Engineer: What surface does this 72-residue minibinder cover on the TusA family sulfurtransferase from an Alkalilimnicola species?

The target is MTRRGGMSHEYYLDLRGQRAPEPLLHTETYARQLCAGDSLLLELDDPDSLPGLEDWAGRHHCRLLIEPGQGDIRRVRLELDD

The starting binder is NSSEEETRRRLRELREIKERLVEKFEELQRREPSPQRERMFENLLEHFEEAVEERDADSAERIVNLMEIVVQ

Backbone model:
Amino acid sequence: MTRRGGMSHEYYLDLRGQRAPEPLLHTETYARQLCAGDSLLLELDDPDSLPGLEDWAGRHHCRLLIEPGQGDIRRVRLELDD
Amino acid sequence: NSSEEETRRRLRELREIKERLVEKFEELQRREPSPQRERMFENLLEHFEEAVEERDADSAERIVNLMEIVVQ
């Protein structure tokens, strides 16, 4: 397994309280600064934002994982492709 | 030689910018406290120091750009 050492980081973006399209716009702005191998953990409470994030991840070759949250909070992990 | 000196110079400049962003962050937190902003900025501070320790100026610069987004 060959990796570039020290390049992968897990970033966090708190989007709770925001409504579509704001979570997607912030995710795009943040992700533009990330490198291959990085991941971005999103917390959001707007279910209407999930389809846009899924579509964005597909277009940008990012793996999207939905993790358990509390109540209406969703934790979405984006893994940027190598 | 000159590549290593350039990296040191870039890292010094980025650290100076980070210090100013920390001051801006602290002022924002005093006027409008936000646990959300605090978690995001703390996460970025950890990664910035890791990038500096690894002498990765490109990553440090990208992290400074993210800090600017958080404190807008």
């Amino acid at each position: 397994m060959t990796r570039r050492g020290g390049m992968s980081h897990e970033y966090y973006l708190d989007l709770r309280g925001q409504r579509a399209p704001e979570p997607l716009l912030h995710t795009e702005t943040y992700a533009r600064q990330l490198c291959a191998g990085d991941s971005l953990l999103l917390e959001l409470d707007d279910p209407d934002s999930l389809p846009g994030l899924e579509d964005w991840a597909g277009r940008h070759h990012c793996r999207l994982l939905i993790e358990p949250g509390q109540g209406d909070i969703r934790r979405v992990r984006l893994e940027l492709d190598d | 030689n000159s590549s290593e000196e350039e990296t040191r110079r870039r890292l010094r400049e980025l650290r100076e910018i980070k210090e100013r962003l920390v001051e801006k962050f602290e002022e924002l937190q005093r006027r409008e406290p936000s646990p959300q902003r605090e978690r995001m900025f703390e996460n970025l501070l950890e990664h910035f120091e890791e990038a500096v320790e690894e002498r990765d100026a490109d990553s440090a610069e990208r992290i400074v750009n993210l800090m600017e987004i958080v404190v807008q």

Analyst: The binder's second helix lies along a target strand around Y11 and Y12, and its third helix meets the target helix carrying Y30 and Q33. All structures and binding outcomes here are computed, not measured. Each mutant is built on and compared with the reference, the best design so far.

Engineer: Is the mutant with N43→K and D56→W predicted to be a stronger binder?

Analyst: No, it is predicted to be far weaker. Binder N43, in helix 2, hydrogen-bonds to the backbone of target E10 and Y12, while loop residue D56 only grazes target M7. Lysine may be a poor substitute for a compact amide against a strand, but the mutant has no reliable placement, and either change could be responsible.

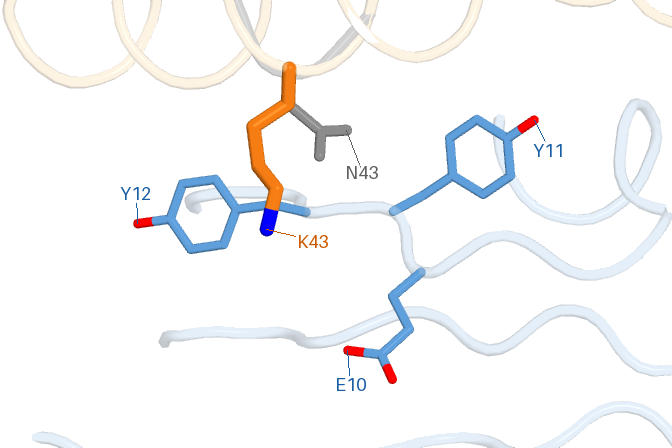
N43→K overlaid on the reference pose near target E10, Y11 and Y12, with the old side chain gray, the new one orange and target residues blue. Each close-up shows one of several predicted models, with close polar atoms joined by dashes; the text goes by what most predictions agree on, which may be fewer bonds.

Engineer: What do R62→Y and L66→Y do to computed affinity?

Analyst: They reduce predicted affinity sharply. In binder helix 3, R62 rests against target Q33 and C35, and L66 against target Y11, Y30 and Q33. Two aromatic rings may crowd this patch, though no dependable complex emerges to show it.

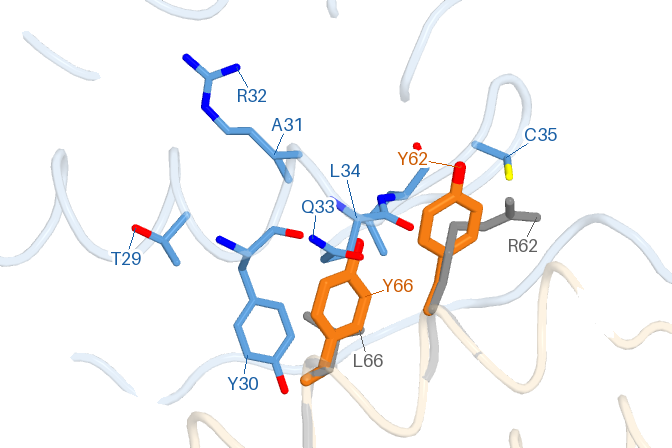
R62→Y and L66→Y overlaid on the reference pose beside target Y30, Q33 and C35.

Engineer: Would a mutant with R62→K and L66→M outcompete the reference?

Analyst: No, it is expected to lose heavily. Charge and hydrophobicity are preserved, yet the packing around target Q33 gives way to an uncertain binding mode. Side-chain shape may matter at one or both positions.

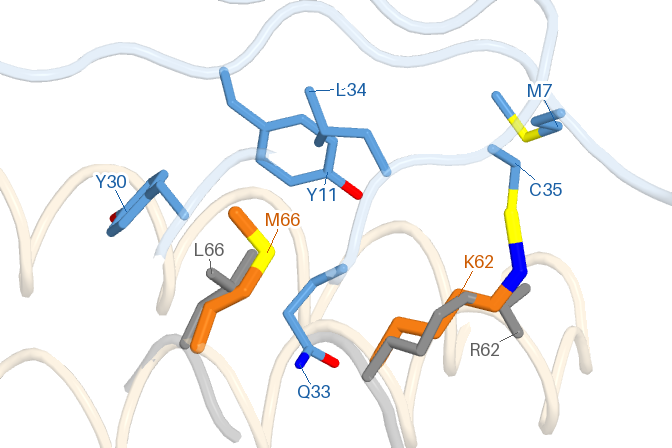
R62→K and L66→M near target Y11, Y30, Q33 and C35.

Engineer: Is weaker binding predicted with E6→R and H47→P?

Analyst: No, better binding is predicted, and both changes enter the reference. Binder position 6, in helix 1, has no lasting target contact either way. In helix 2, H47 touches target H9 and Y11 and hydrogen-bonds to the backbone of E10, whereas proline keeps only the H9 contact. Binder R39 loses its hydrogen bond to target Y12 and salt bridge to target E43, but also escapes the like charge of target R16. These contacts don't readily explain the gain, especially as proline usually strains a helix.

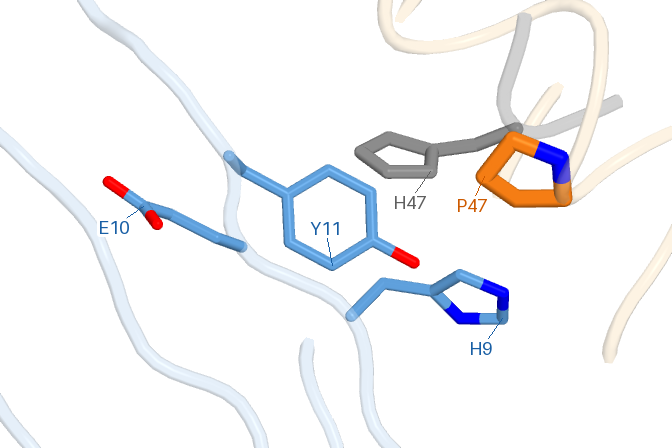
H47→P beside target H9, E10 and Y11.

Engineer: Is M40→Q expected to make a stronger binder?

Analyst: Yes, far stronger in the prediction, and it becomes the reference. The helix 2 methionine lies against target Y12, L13 and D14. Glutamine still touches Y12 and L13 and adds a hydrogen bond to the D14 backbone, so it probably helps by satisfying a polar group while filling similar space. Elsewhere, binder Q36, P47 and E50 gain packing with target Y12, Y11 and G6 respectively, while binder L66 loses target Y11 and I69 loses target T29.

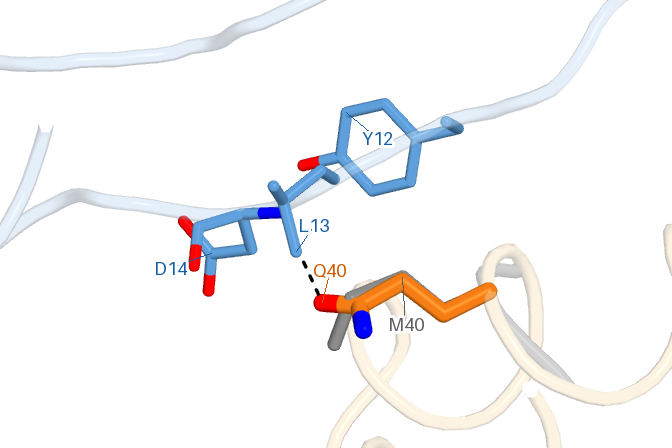
M40→Q beside target Y12, L13 and D14.

Engineer: How do Q36→L and I69→L affect predicted affinity?

Analyst: Computed affinity falls steeply. Binder Q36, in helix 2, touches target Y12, D14 and R16 and hydrogen-bonds to R16, while I69, in helix 3, meets target Y30. Leucine cannot supply that hydrogen bond, but with two changes and no trustworthy placement, the cause stays open.

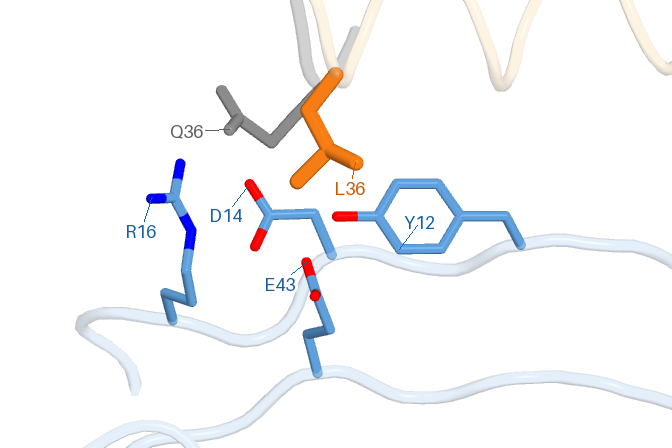
Q36→L overlaid on the reference pose near target Y12, D14 and R16.

Engineer: Would the Q36→M mutant beat the reference to the target?

Analyst: No, it is predicted to lose by a wide margin. Methionine keeps only the contact with target D14, giving up Y12 and R16. Binder L66 regains target Y11, but binder R55 loses a backbone hydrogen bond to target R4. A polar side chain seems better suited to position 36, with its charged neighbours.

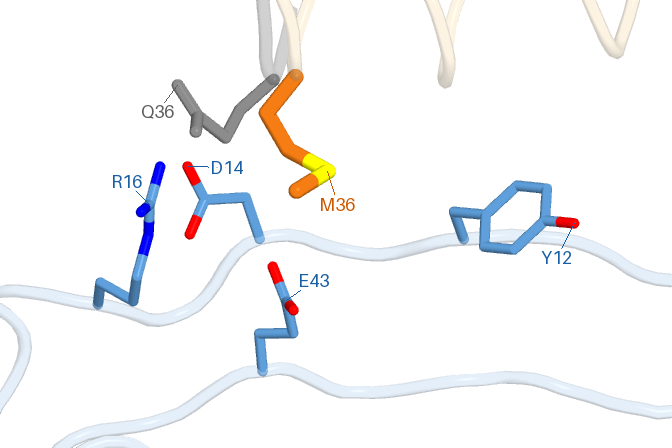
Q36→M near target Y12, D14 and R16.

Engineer: Is the Q40→Y mutant expected to bind less well than the reference?

Analyst: Yes, it is predicted to bind much more weakly. Binder Q40 fits against target Y12 and L13 while bonding to the D14 backbone, and the tyrosine mutant finds no convincing position. Its rigid ring is plausibly too bulky for a site that accepts the flexible methionine and glutamine.

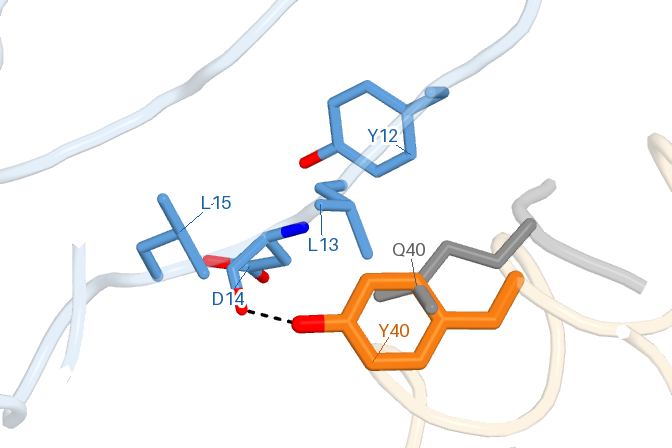
Q40→Y beside target Y12, L13, D14 and L15.

Engineer: Is predicted binding stronger with R55→L and L66→V?

Analyst: No, it is modelled as far weaker. Binder loop residue R55 has a backbone hydrogen bond to target R4, and L66 touches target Y30 and Q33. The mutant's contacts are too uncertain to read. Valine is shorter than leucine and less favorable in helices, which could matter, but so could the loop change.

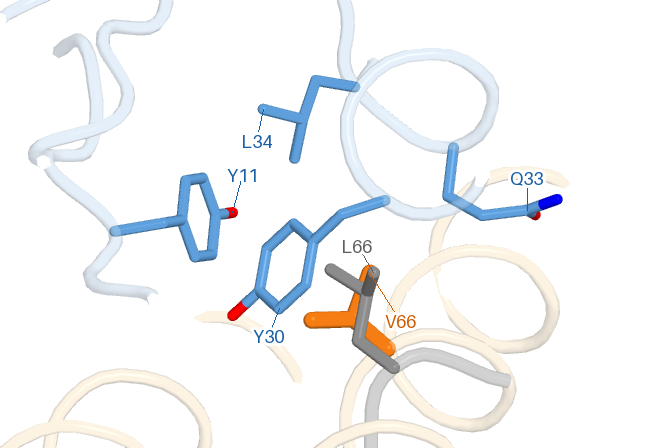
L66→V near target Y11, Y30, Q33 and L34.

Engineer: What happens to modelled affinity with E50→Y and N65→S?

Analyst: It is predicted to drop greatly. Binder E50, in helix 2, touches target G6 and hydrogen-bonds to H9 and the M7 backbone, whereas tyrosine merely leans on M7. In helix 3, N65 hydrogen-bonds to target Q33, while the shorter serine holds no contact. Binder R55 and D56 also let go of target R4. Losing polar links at several sites is the likely cost.

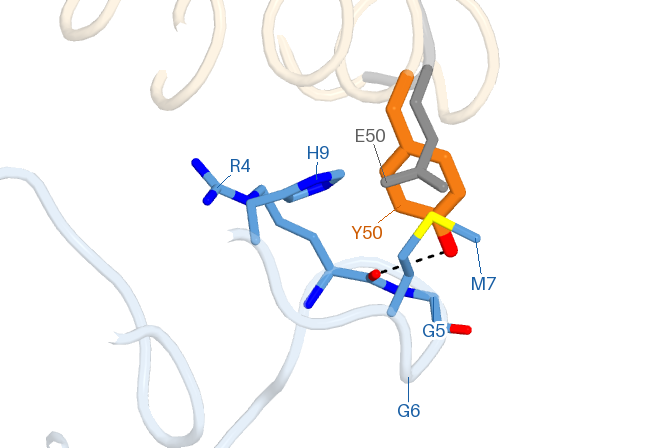
E50→Y near target R4, G6, M7 and H9.

Engineer: Would R39→F with E50→N outcompete the reference?

Analyst: No, the prediction puts it far behind. At binder position 39, in helix 2, phenylalanine lies against target Y12 as arginine does, and removes a like charge near target R75. But N50 loses the glutamate's contacts with target G6, M7 and H9. Binder P47 and D56 also lose contacts, although L66 and I69 gain some. Release of the target's N-terminal loop may be the trouble, but neither change is tested alone.

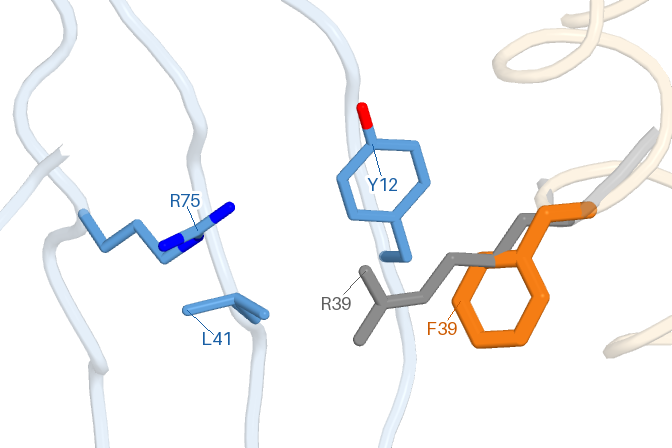
R39→F near target Y12, L41 and R75.

Engineer: Is poorer binding expected from E23→A and Q36→S?

Analyst: No, better binding is predicted, and this mutant becomes the reference. Binder position 23, in helix 1, has no persistent target contact before or after. Serine 36 gives up target Y12 and R16 but hydrogen-bonds to D14, whose carboxylate suits a hydroxyl. Binder E50, L66 and I69 gain packing against target M7, Y11 and T29 respectively. That fits a polar preference at 36, though alanine, which favors helices, may contribute.

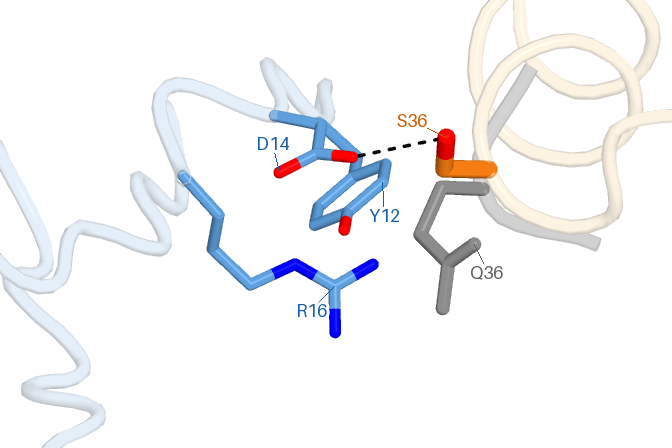
Q36→S beside target Y12, D14 and R16.

Engineer: Is the mutant with R62→L and L66→W modelled as a stronger binder?

Analyst: No, its computed binding is far weaker. Binder R62 now touches target M1 and Q33, and L66 sits among target Y11, Y30 and Q33. No credible arrangement emerges for the mutant. Tryptophan may overfill the leucine's space, and losing the long arginine may also hurt.

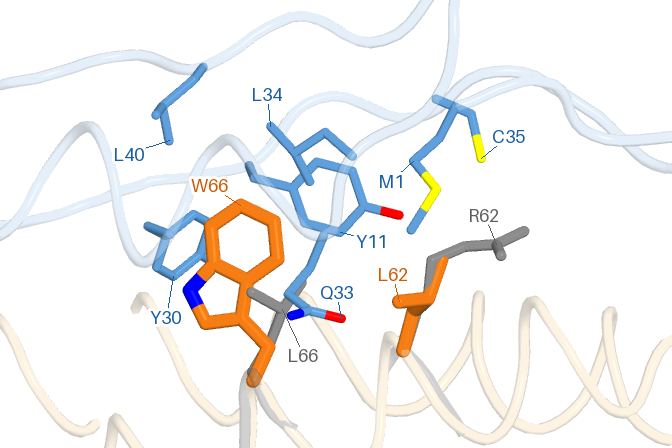
R62→L and L66→W overlaid on the reference pose near target M1, Y11, Y30 and Q33.

Engineer: What do S59→E and R62→N do to computed affinity?

Analyst: They lower it in the prediction. Binder S59, in helix 3, only brushes target R3, and glutamate forms a salt bridge there. N62 stays against target Q33 and hydrogen-bonds to its backbone but loses M1, while binder E50 loses its packing with target M7. The new polar links may be too exposed to water to repay the lost packing.

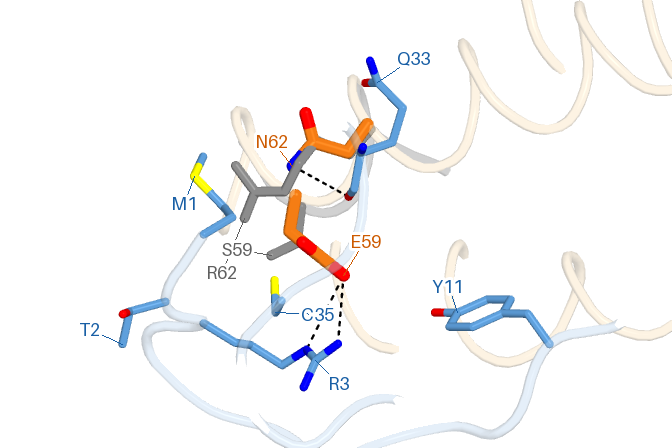
S59→E and R62→N near target M1, R3 and Q33.

Engineer: Would I17→Q with E50→D win out over the reference?

Analyst: Plausibly not; they are predicted to be evenly matched, so the reference stays. Neither residue at binder position 17, in helix 1, holds onto the target. Aspartate 50 loses target G6 and M7 but lies against H9 and still hydrogen-bonds to it, suggesting that a shorter acid can serve.

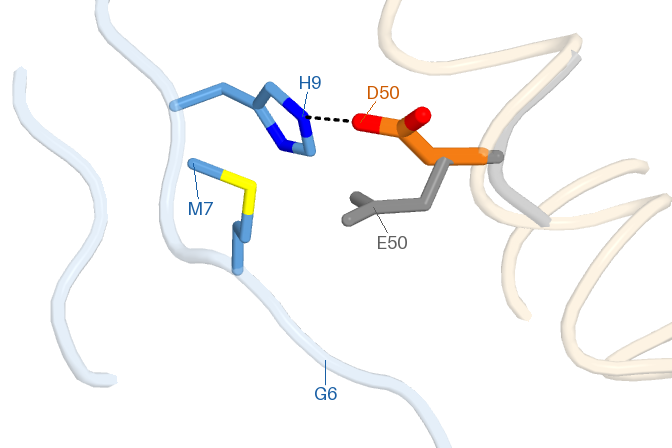
E50→D beside target G6, M7 and H9.

Engineer: Is the mutant with E50→D and M67→F predicted to bind less well?

Analyst: No, comparable binding is expected, and neither change is kept. Binder D50 again holds target H9 while giving up G6 and M7. Binder position 67, in helix 3, makes no sustained contact as methionine or phenylalanine, which may be why the ring is tolerated.

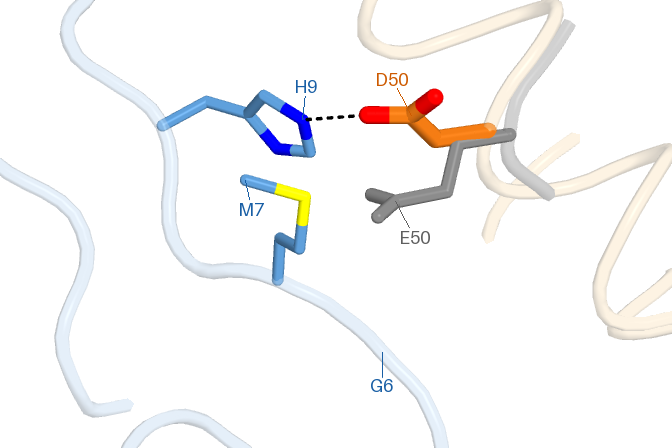
E50→D with target G6, M7 and H9.

Engineer: Which design comes out best overall?

Analyst: The one carrying E6→R, E23→A, Q36→S, M40→Q and H47→P. It is predicted to bind far better than the start, with a confidently modelled interface.

Its sequence is NSSEERTRRRLRELREIKERLVAKFEELQRREPSPSRERQFENLLEPFEEAVEERDADSAERIVNLMEIVVQ

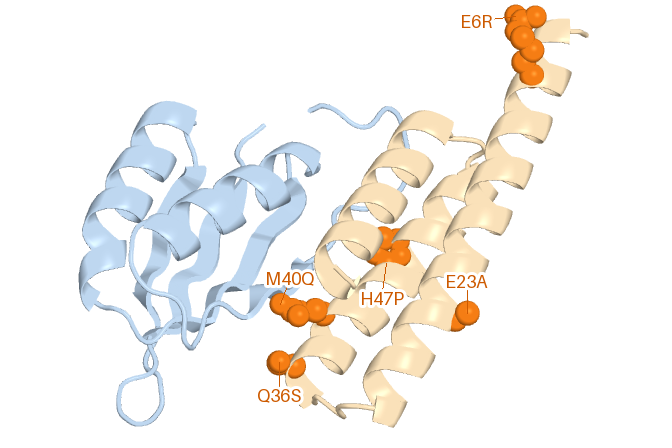
The whole final complex, with the target pale blue, the binder pale orange and side chains that differ from the start as orange spheres.

Engineer: What does this target want from a binder?

Analyst: Along binder helix 2, the predictions favor hydrogen-bonding side chains of modest bulk. The clearest case is glutamine at 40, reaching the backbone of target D14, since that gain comes from a single change. Paired changes support serine at 36 for target D14 and an acid at 50, glutamate or aspartate, for target H9. Between them, binder R39 covers target Y12, and L44 and P47 cover target Y11, though the proline's own contribution is unresolved.

On helix 3, the predictions favor keeping R62 and N65 against target Q33, with the aliphatic I63, L66 and I69 over the patch formed by target Y11, T29 and Y30. They argue against methionine at 36 and tyrosine at 40 and, less directly, against lysine at 43 or a neutral residue at 50. Every mutant replacing R62 or L66 is predicted to bind worse, even with similar chemistry, so both are best retained, although neither is ever changed alone.